# Nanobody substitutions against a Clostridiaceae ribonuclease P protein

The target is the protein component of ribonuclease P from Clostridiaceae.

Target sequence: MKETLRLRDKKVFGRIYKKGSSLANKYLVLFFMKNDLDVNRVGFIASKKVGKSTVRNRARRLMKESFRKFEIQLEKGYDIVIIARKNIVDVSGNDVDKAMKHALKKSKLLK

Starting nanobody, numbered sequentially rather than by an antibody scheme: DVQLQASGGGSVQAGGSLRLSCVASQNFSPRAAMGWYRQVPGSQRERVALIDNGQTNYAGSVEGRFTISRDNAKNSIYLQMNNLKPEDSAVYYCRAYYHGSYWGQGTQVTVSS

All structures and binding changes described here are computed predictions, not laboratory measurements.

## The CDR2 and CDR3 contacts

Step 1 is L50S+Q55L, both in CDR2. The nanobody's L50 rests against target V39, while its Q55 lies along target L5 and R6 and hydrogen-bonds to the R6 backbone. The pair is predicted to bind far worse than the starting design, which remains the running best. No reliable binding arrangement emerges. Serine offers less hydrophobic surface and leucine cannot make the side-chain hydrogen bond, so either loss could be responsible.

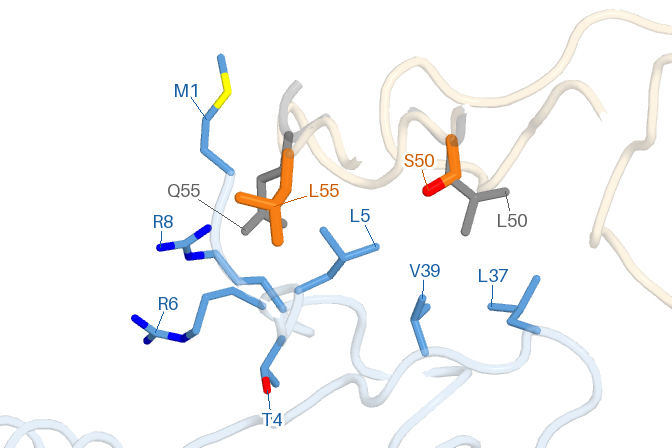
L50S+Q55L laid onto the earlier design's pose near target L5, R6 and V39, with old side chains in gray, new ones in orange and target residues in blue. Throughout, dashed lines are the polar contacts of just the one model drawn; the description keeps to bonds found in a majority of the models.

Step 2 makes Y97R+S101V in CDR3, where Y97 sits against target L37 and R41, and S101 hydrogen-bonds to target D36. This variant ranks far lower and is dropped, with its placement on the target uncertain. Valine has no hydroxyl to offer the aspartate, and arginine replaces an aromatic ring with a charge, but the two effects are confounded.

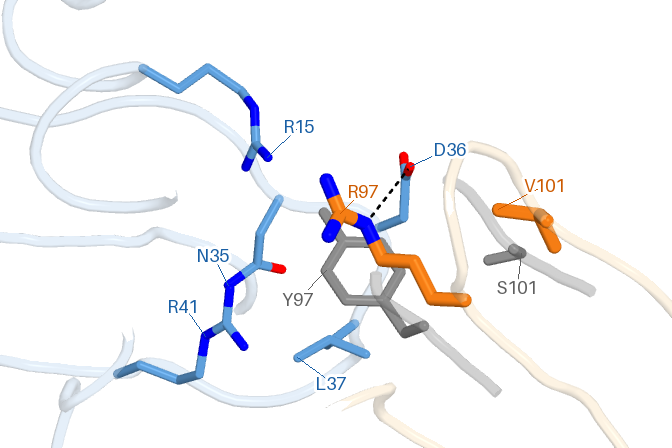
Y97R+S101V beside target D36, L37 and R41.

Step 3 takes Y97R alone, again replacing the ring that meets target L37 and R41. It is predicted to be strongly deleterious, so this substitution suffices for a large loss even with the nanobody's S101 intact. There is no trustworthy complex to inspect, but a flexible cation is plausibly a poor neighbor for a leucine and another arginine.

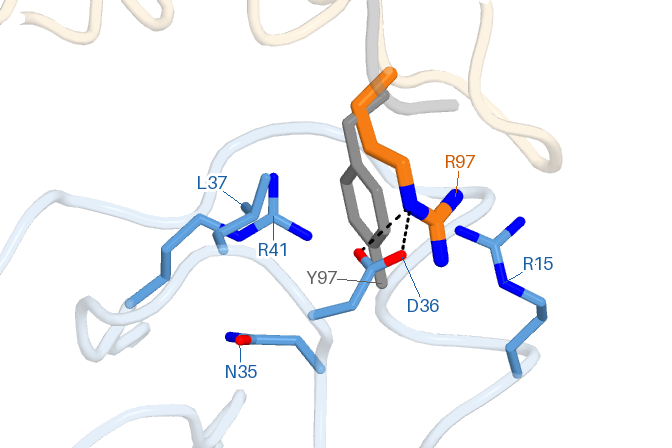
Y97R with target L37 and R41 nearby.

Step 4 is T56A, at a CDR2 threonine that only grazes target M1 and L5. It comes out behind in the prediction and is not kept. The alanine still brushes L5, and the nanobody's N57 now leans on that leucine. These contacts do not explain the loss, though threonine may help shape the loop.

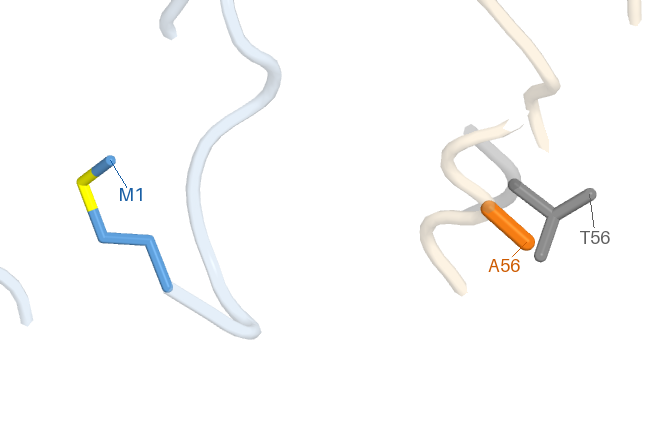
T56A next to target M1.

Step 5, Y97F, removes just the hydroxyl from the ring lying against target L37 and R41. This is predicted to diminish binding sharply, leaving no dependable docked structure, and tyrosine stays. An aromatic ring alone is apparently insufficient. The hydroxyl has no identified hydrogen bond to the target, so its role is unclear.

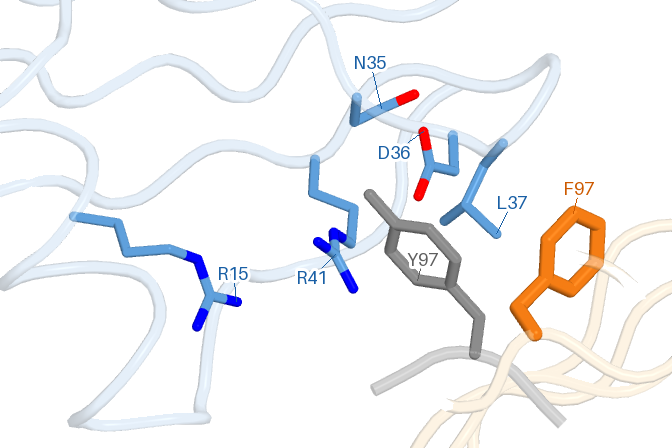
Y97F near target N35, D36, L37 and R41.

Step 6 puts a branched aliphatic side chain at the same L37 and R41 contact on the target, through Y97I. The design ranks far below the running best, again without a credible pose. Isoleucine could suit a leucine neighbor, but it lacks tyrosine's reach, flat face and polar tip, which suggests that this spot needs more than hydrophobicity.

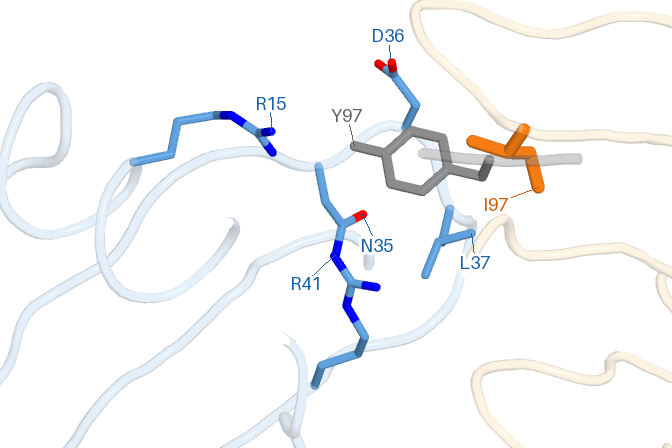
Y97I alongside target L37 and R41.

Step 7 combines Q55K+Y97F, changing the glutamine bonded to the target's R6 backbone and the tyrosine against its L37 and R41. The combination is predicted to bind much worse and is discarded, its position unresolved. Y97F already causes a large loss alone, so all this shows about the lysine is that it provides no rescue.

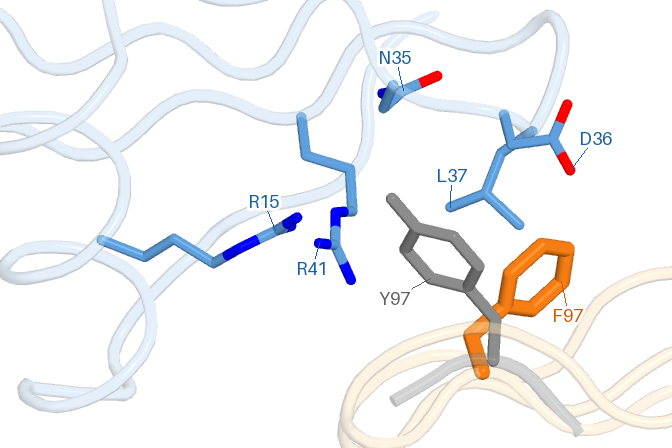
Y97F from the Q55K+Y97F variant, laid onto the earlier design's pose near target L37 and R41.

Step 8 is D52T+Y98P. D52 in CDR2 forms a salt bridge with target R41, and Y98 in CDR3 lightly touches target D9 and K11. The prediction puts this pair far behind, with no convincing complex, so the starting design still stands. Threonine gives up the charge, while proline removes a ring and may distort CDR3. Neither can be singled out.

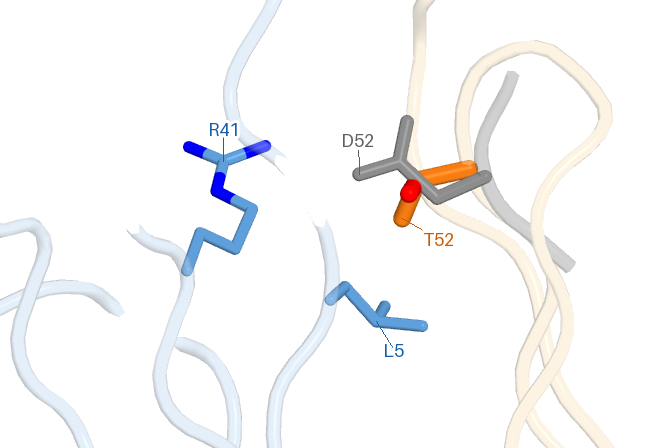
D52T from the D52T+Y98P variant, beside target L5 and R41.

## The target helix and the adjoining CDR3 residues

Step 9 is H99F, at a CDR3 histidine that makes only glancing contact with target R15. It is predicted to boost binding and becomes the running best. The phenylalanine settles against K11, V12 and R15 on a target helix. Lysine and arginine carry long hydrocarbon stretches beneath their charged tips, and together with valine these probably make a better seat for a nonpolar ring than for histidine.

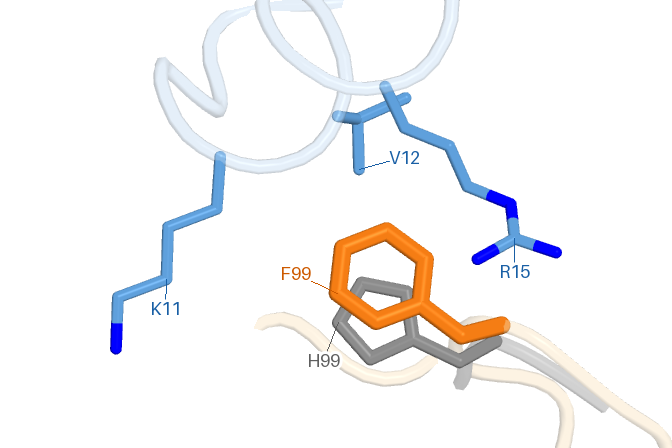
H99F at target K11, V12 and R15.

Step 10 adds Y97I+Y98S to that design. Here the nanobody's Y97 lies along target N35, D36 and L37, and its Y98 both touches and hydrogen-bonds to target D9. The result ranks far lower and is set aside, since binding is predicted to suffer badly, and no pose can be trusted. This agrees with the earlier Y97I result, so the cost of shortening residue 98 cannot be read separately.

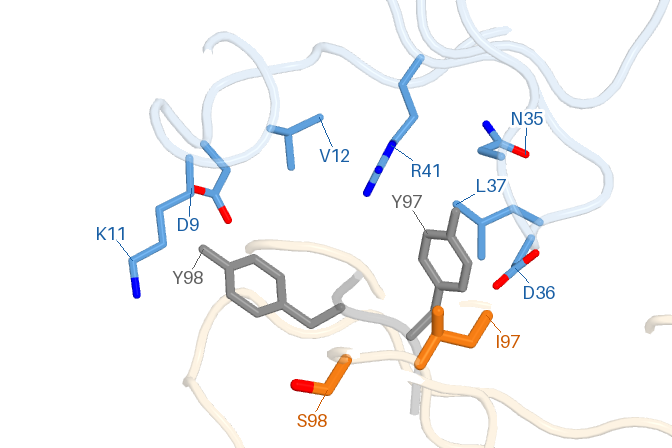
Y97I+Y98S near target D9, N35, D36 and L37.

## The surface around target L37, R41 and D9

Step 11 makes A33V+R95L. A33 in CDR1 hardly reaches target L37 and R41, while R95 in CDR3 contacts target D36 and hydrogen-bonds to its backbone. The pair is predicted to be beneficial and joins H99F in the running best. V33 now presses on target L37, L95 skims it, and the nanobody's framework Y37 gains a hydrogen bond to that leucine's backbone.

Besides the R95 bond, the nanobody loses R47's contact with target V39 and D52's salt bridge to target R41. A more hydrophobic surround for the target leucine plausibly outweighs these losses, though the credit belongs to the two substitutions jointly.

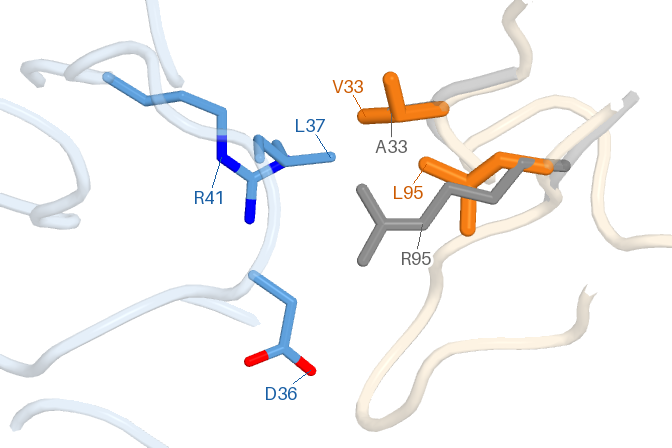
A33V+R95L around target D36, L37 and R41.

Step 12 is Q55I+Y97M, replacing the glutamine on target L5 and R6 and the tyrosine along target N35 to L37. It is predicted to be highly deleterious and is not carried forward. With no reliable structure, the likely causes remain inferences: isoleucine cannot keep the hydrogen bond to the R6 backbone, and methionine reproduces neither tyrosine's ring nor its hydroxyl.

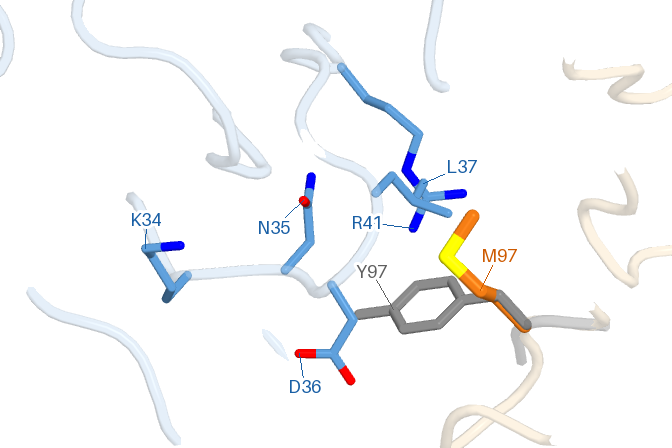
Y97M from the Q55I+Y97M variant, laid onto the earlier design's pose by target N35, D36 and L37.

Step 13, V33I, adds one carbon to the valine resting on target L37. The variant is predicted to bind worse, so valine stays. Isoleucine reaches both L37 and R41 on the target, the nanobody's N57 meets target L5, and its R31 no longer sits close to the like-charged target K11. All of that looks favorable, so the contacts do not account for the outcome. The extra bulk may simply fit less well.

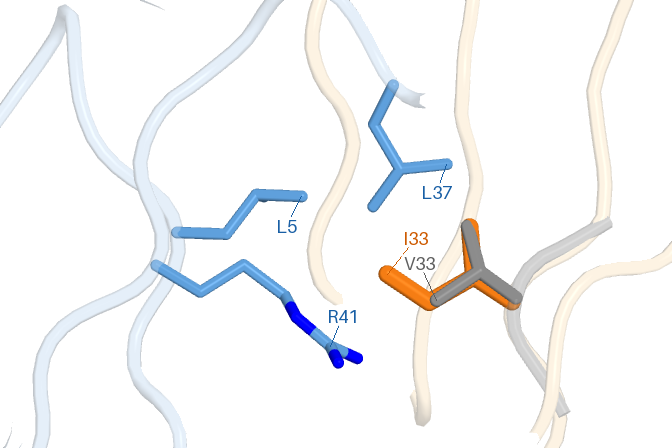
V33I beside target L37 and R41.

Step 14 pairs R31S+Y97L. R31 in CDR1 lies against target D9 and forms a salt bridge with it, although it is also near the positive target K11; Y97 still follows target N35 to L37. The design comes out far behind in the prediction and is dropped, with its docking uncertain. Losing the salt bridge might matter, but every other Y97 replacement also accompanies a large loss, so R31 cannot be judged from this.

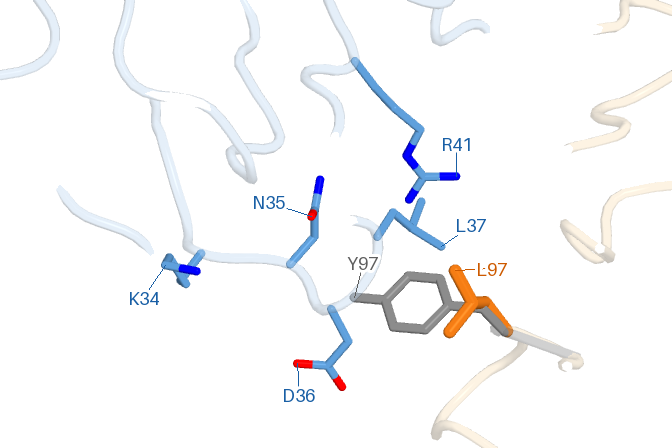
Y97L from the R31S+Y97L variant, laid onto the earlier design's pose near target N35, D36 and L37.

Step 15 is L95V, shortening a CDR3 leucine that only skims target L37. It ranks lower, and leucine is retained. The valine has no persistent contact with the target. The nanobody's Y97 picks up target R41, but its R31 loses the salt bridge to target D9 along with its proximity to K11. Leucine's length may help position the neighboring loops even though its direct contact is slight.

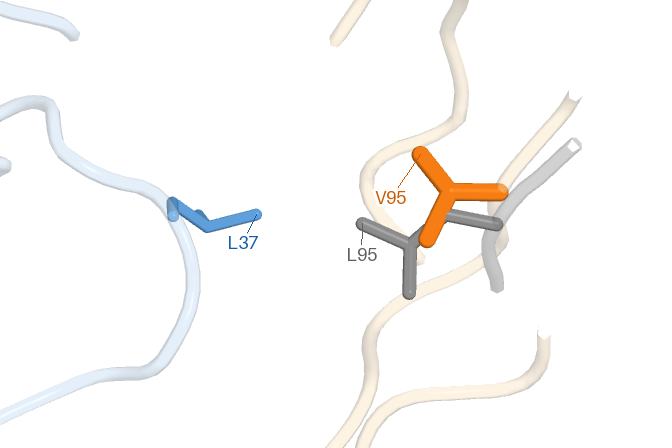
L95V near target L37.

Step 16, Y98G, removes the CDR3 side chain that hydrogen-bonds to target D9. This is predicted to diminish binding, leaving the running best unchanged. The glycine just brushes target R15, the nanobody's R31 loses its bridge to D9, and its F99 comes off target V12. Elsewhere, the nanobody's L50 meets target L37 and D52 regains its bridge to target R41, evidently without compensating. Tyrosine probably both engages D9 and steadies a loop that glycine leaves floppier.

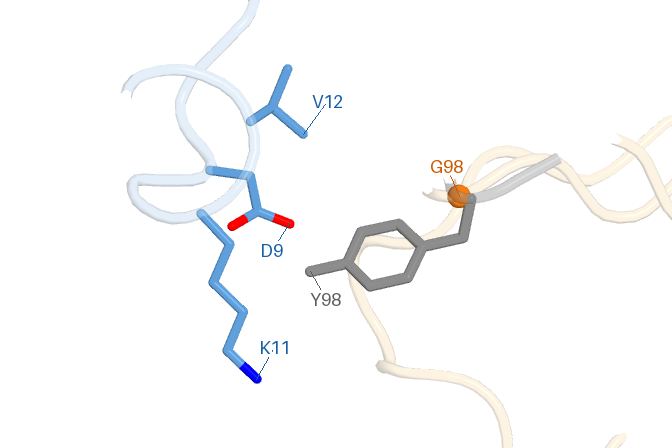
Y98G near target D9, K11 and V12.

## CDR2 and the target's L7 and R41

Step 17 is D52M+G54D. In the running best, D52 has only marginal contact with target L5, R6 and R41, and G54 has no consistent contact. The pair is predicted to bind better and becomes the new running best. M52 lies against target L7 and R41, while D54 makes no steady contact. The nanobody's V33 also reaches R41, and its framework E63 forms a salt bridge with target K2.

With the aspartate's salt bridge already gone, a flexible nonpolar chain may make better use of the leucine and the arginine's stem. D54 could also contribute through loop shape or attraction to this basic target, and neither substitution is tested alone.

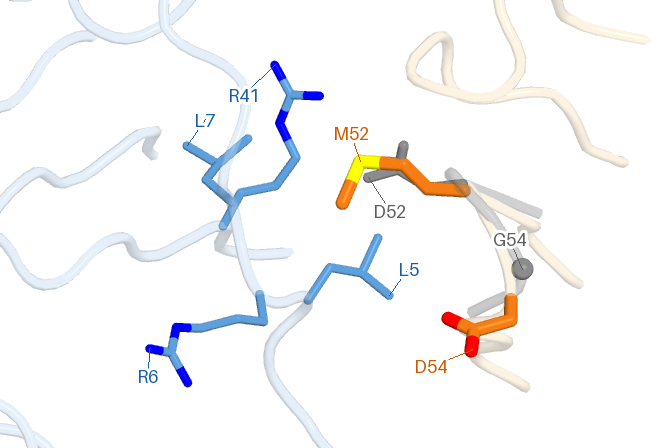
D52M+G54D near target L5, R6, L7 and R41.

Step 18 makes V33M+M52Y, enlarging the valine on target L37 and R41 and the methionine on target L7 and R41. The variant comes out behind in the prediction and is not adopted. Y52 adds target L5 to its contacts, but M33 keeps only R41 and leaves L37. The nanobody's Y37 and R47 trade their hydrogen bonds to the target backbone for a hydrogen bond and a salt bridge with target D38, and its E63 loses target K2. Two larger side chains near the same arginine may shift the binder off its better fit, though either could be the main cause.

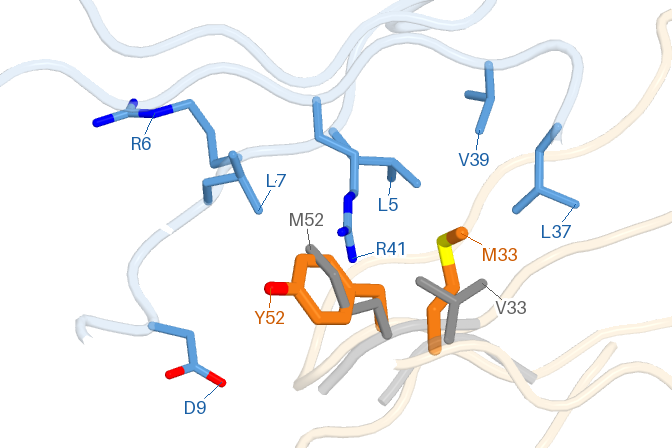
V33M+M52Y among target L5, L7, L37 and R41.

## What this target wants from a binder

The best design overall is the one from step 17, carrying A33V+D52M+G54D+R95L+H99F. It ranks far higher than the start, and its interface is predicted with confidence.

Final sequence: DVQLQASGGGSVQAGGSLRLSCVASQNFSPRAVMGWYRQVPGSQRERVALIMNDQTNYAGSVEGRFTISRDNAKNSIYLQMNNLKPEDSAVYYCLAYYFGSYWGQGTQVTVSS

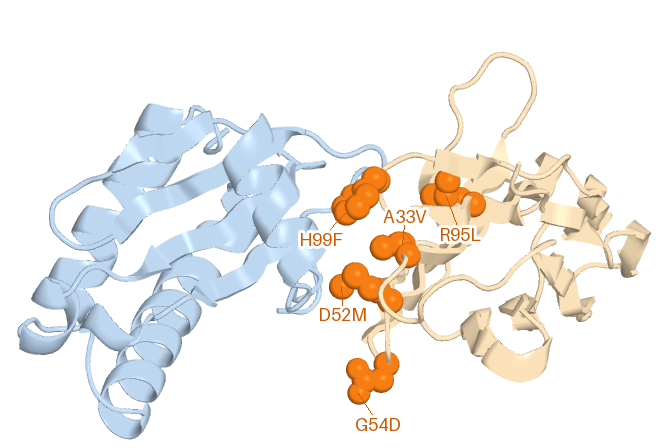
The whole final complex, with the target in pale blue, the nanobody in pale orange and side chains that differ from the start as orange spheres.

The predictions favor tyrosine at nanobody position 97, along target N35 to L37. Arginine, phenylalanine and isoleucine each cause a large predicted loss alone, as do the pairs containing methionine or leucine there. They also favor Y98, hydrogen-bonded to target D9, and a nonpolar ring at 99 against target K11, V12 and R15, the only gain traced to a single substitution.

Around target L7, L37 and R41, the preference is for hydrophobic side chains of the appropriate size: valine over isoleucine at nanobody position 33, leucine over valine at 95, and methionine at 52, whose support comes jointly with D54.

The modelled interface also uses the nanobody's R31 on target D9, L50 on V39, S101 on D36 and E63 on K2. Nanobody Y37, R47 and Q55 hydrogen-bond to the backbones of target L37, D38 and R6, respectively, although R47 sits near the like-charged target K76. None of these nanobody residues is changed alone, so their individual importance is open.

The predictions argue against replacing the nanobody's Y97, stripping its Y98 or T56 down to glycine or alanine, respectively, and enlarging positions 33 and 52 together. Extra contacts and salt bridges are an unreliable guide here, since several variants gain them and still rank lower.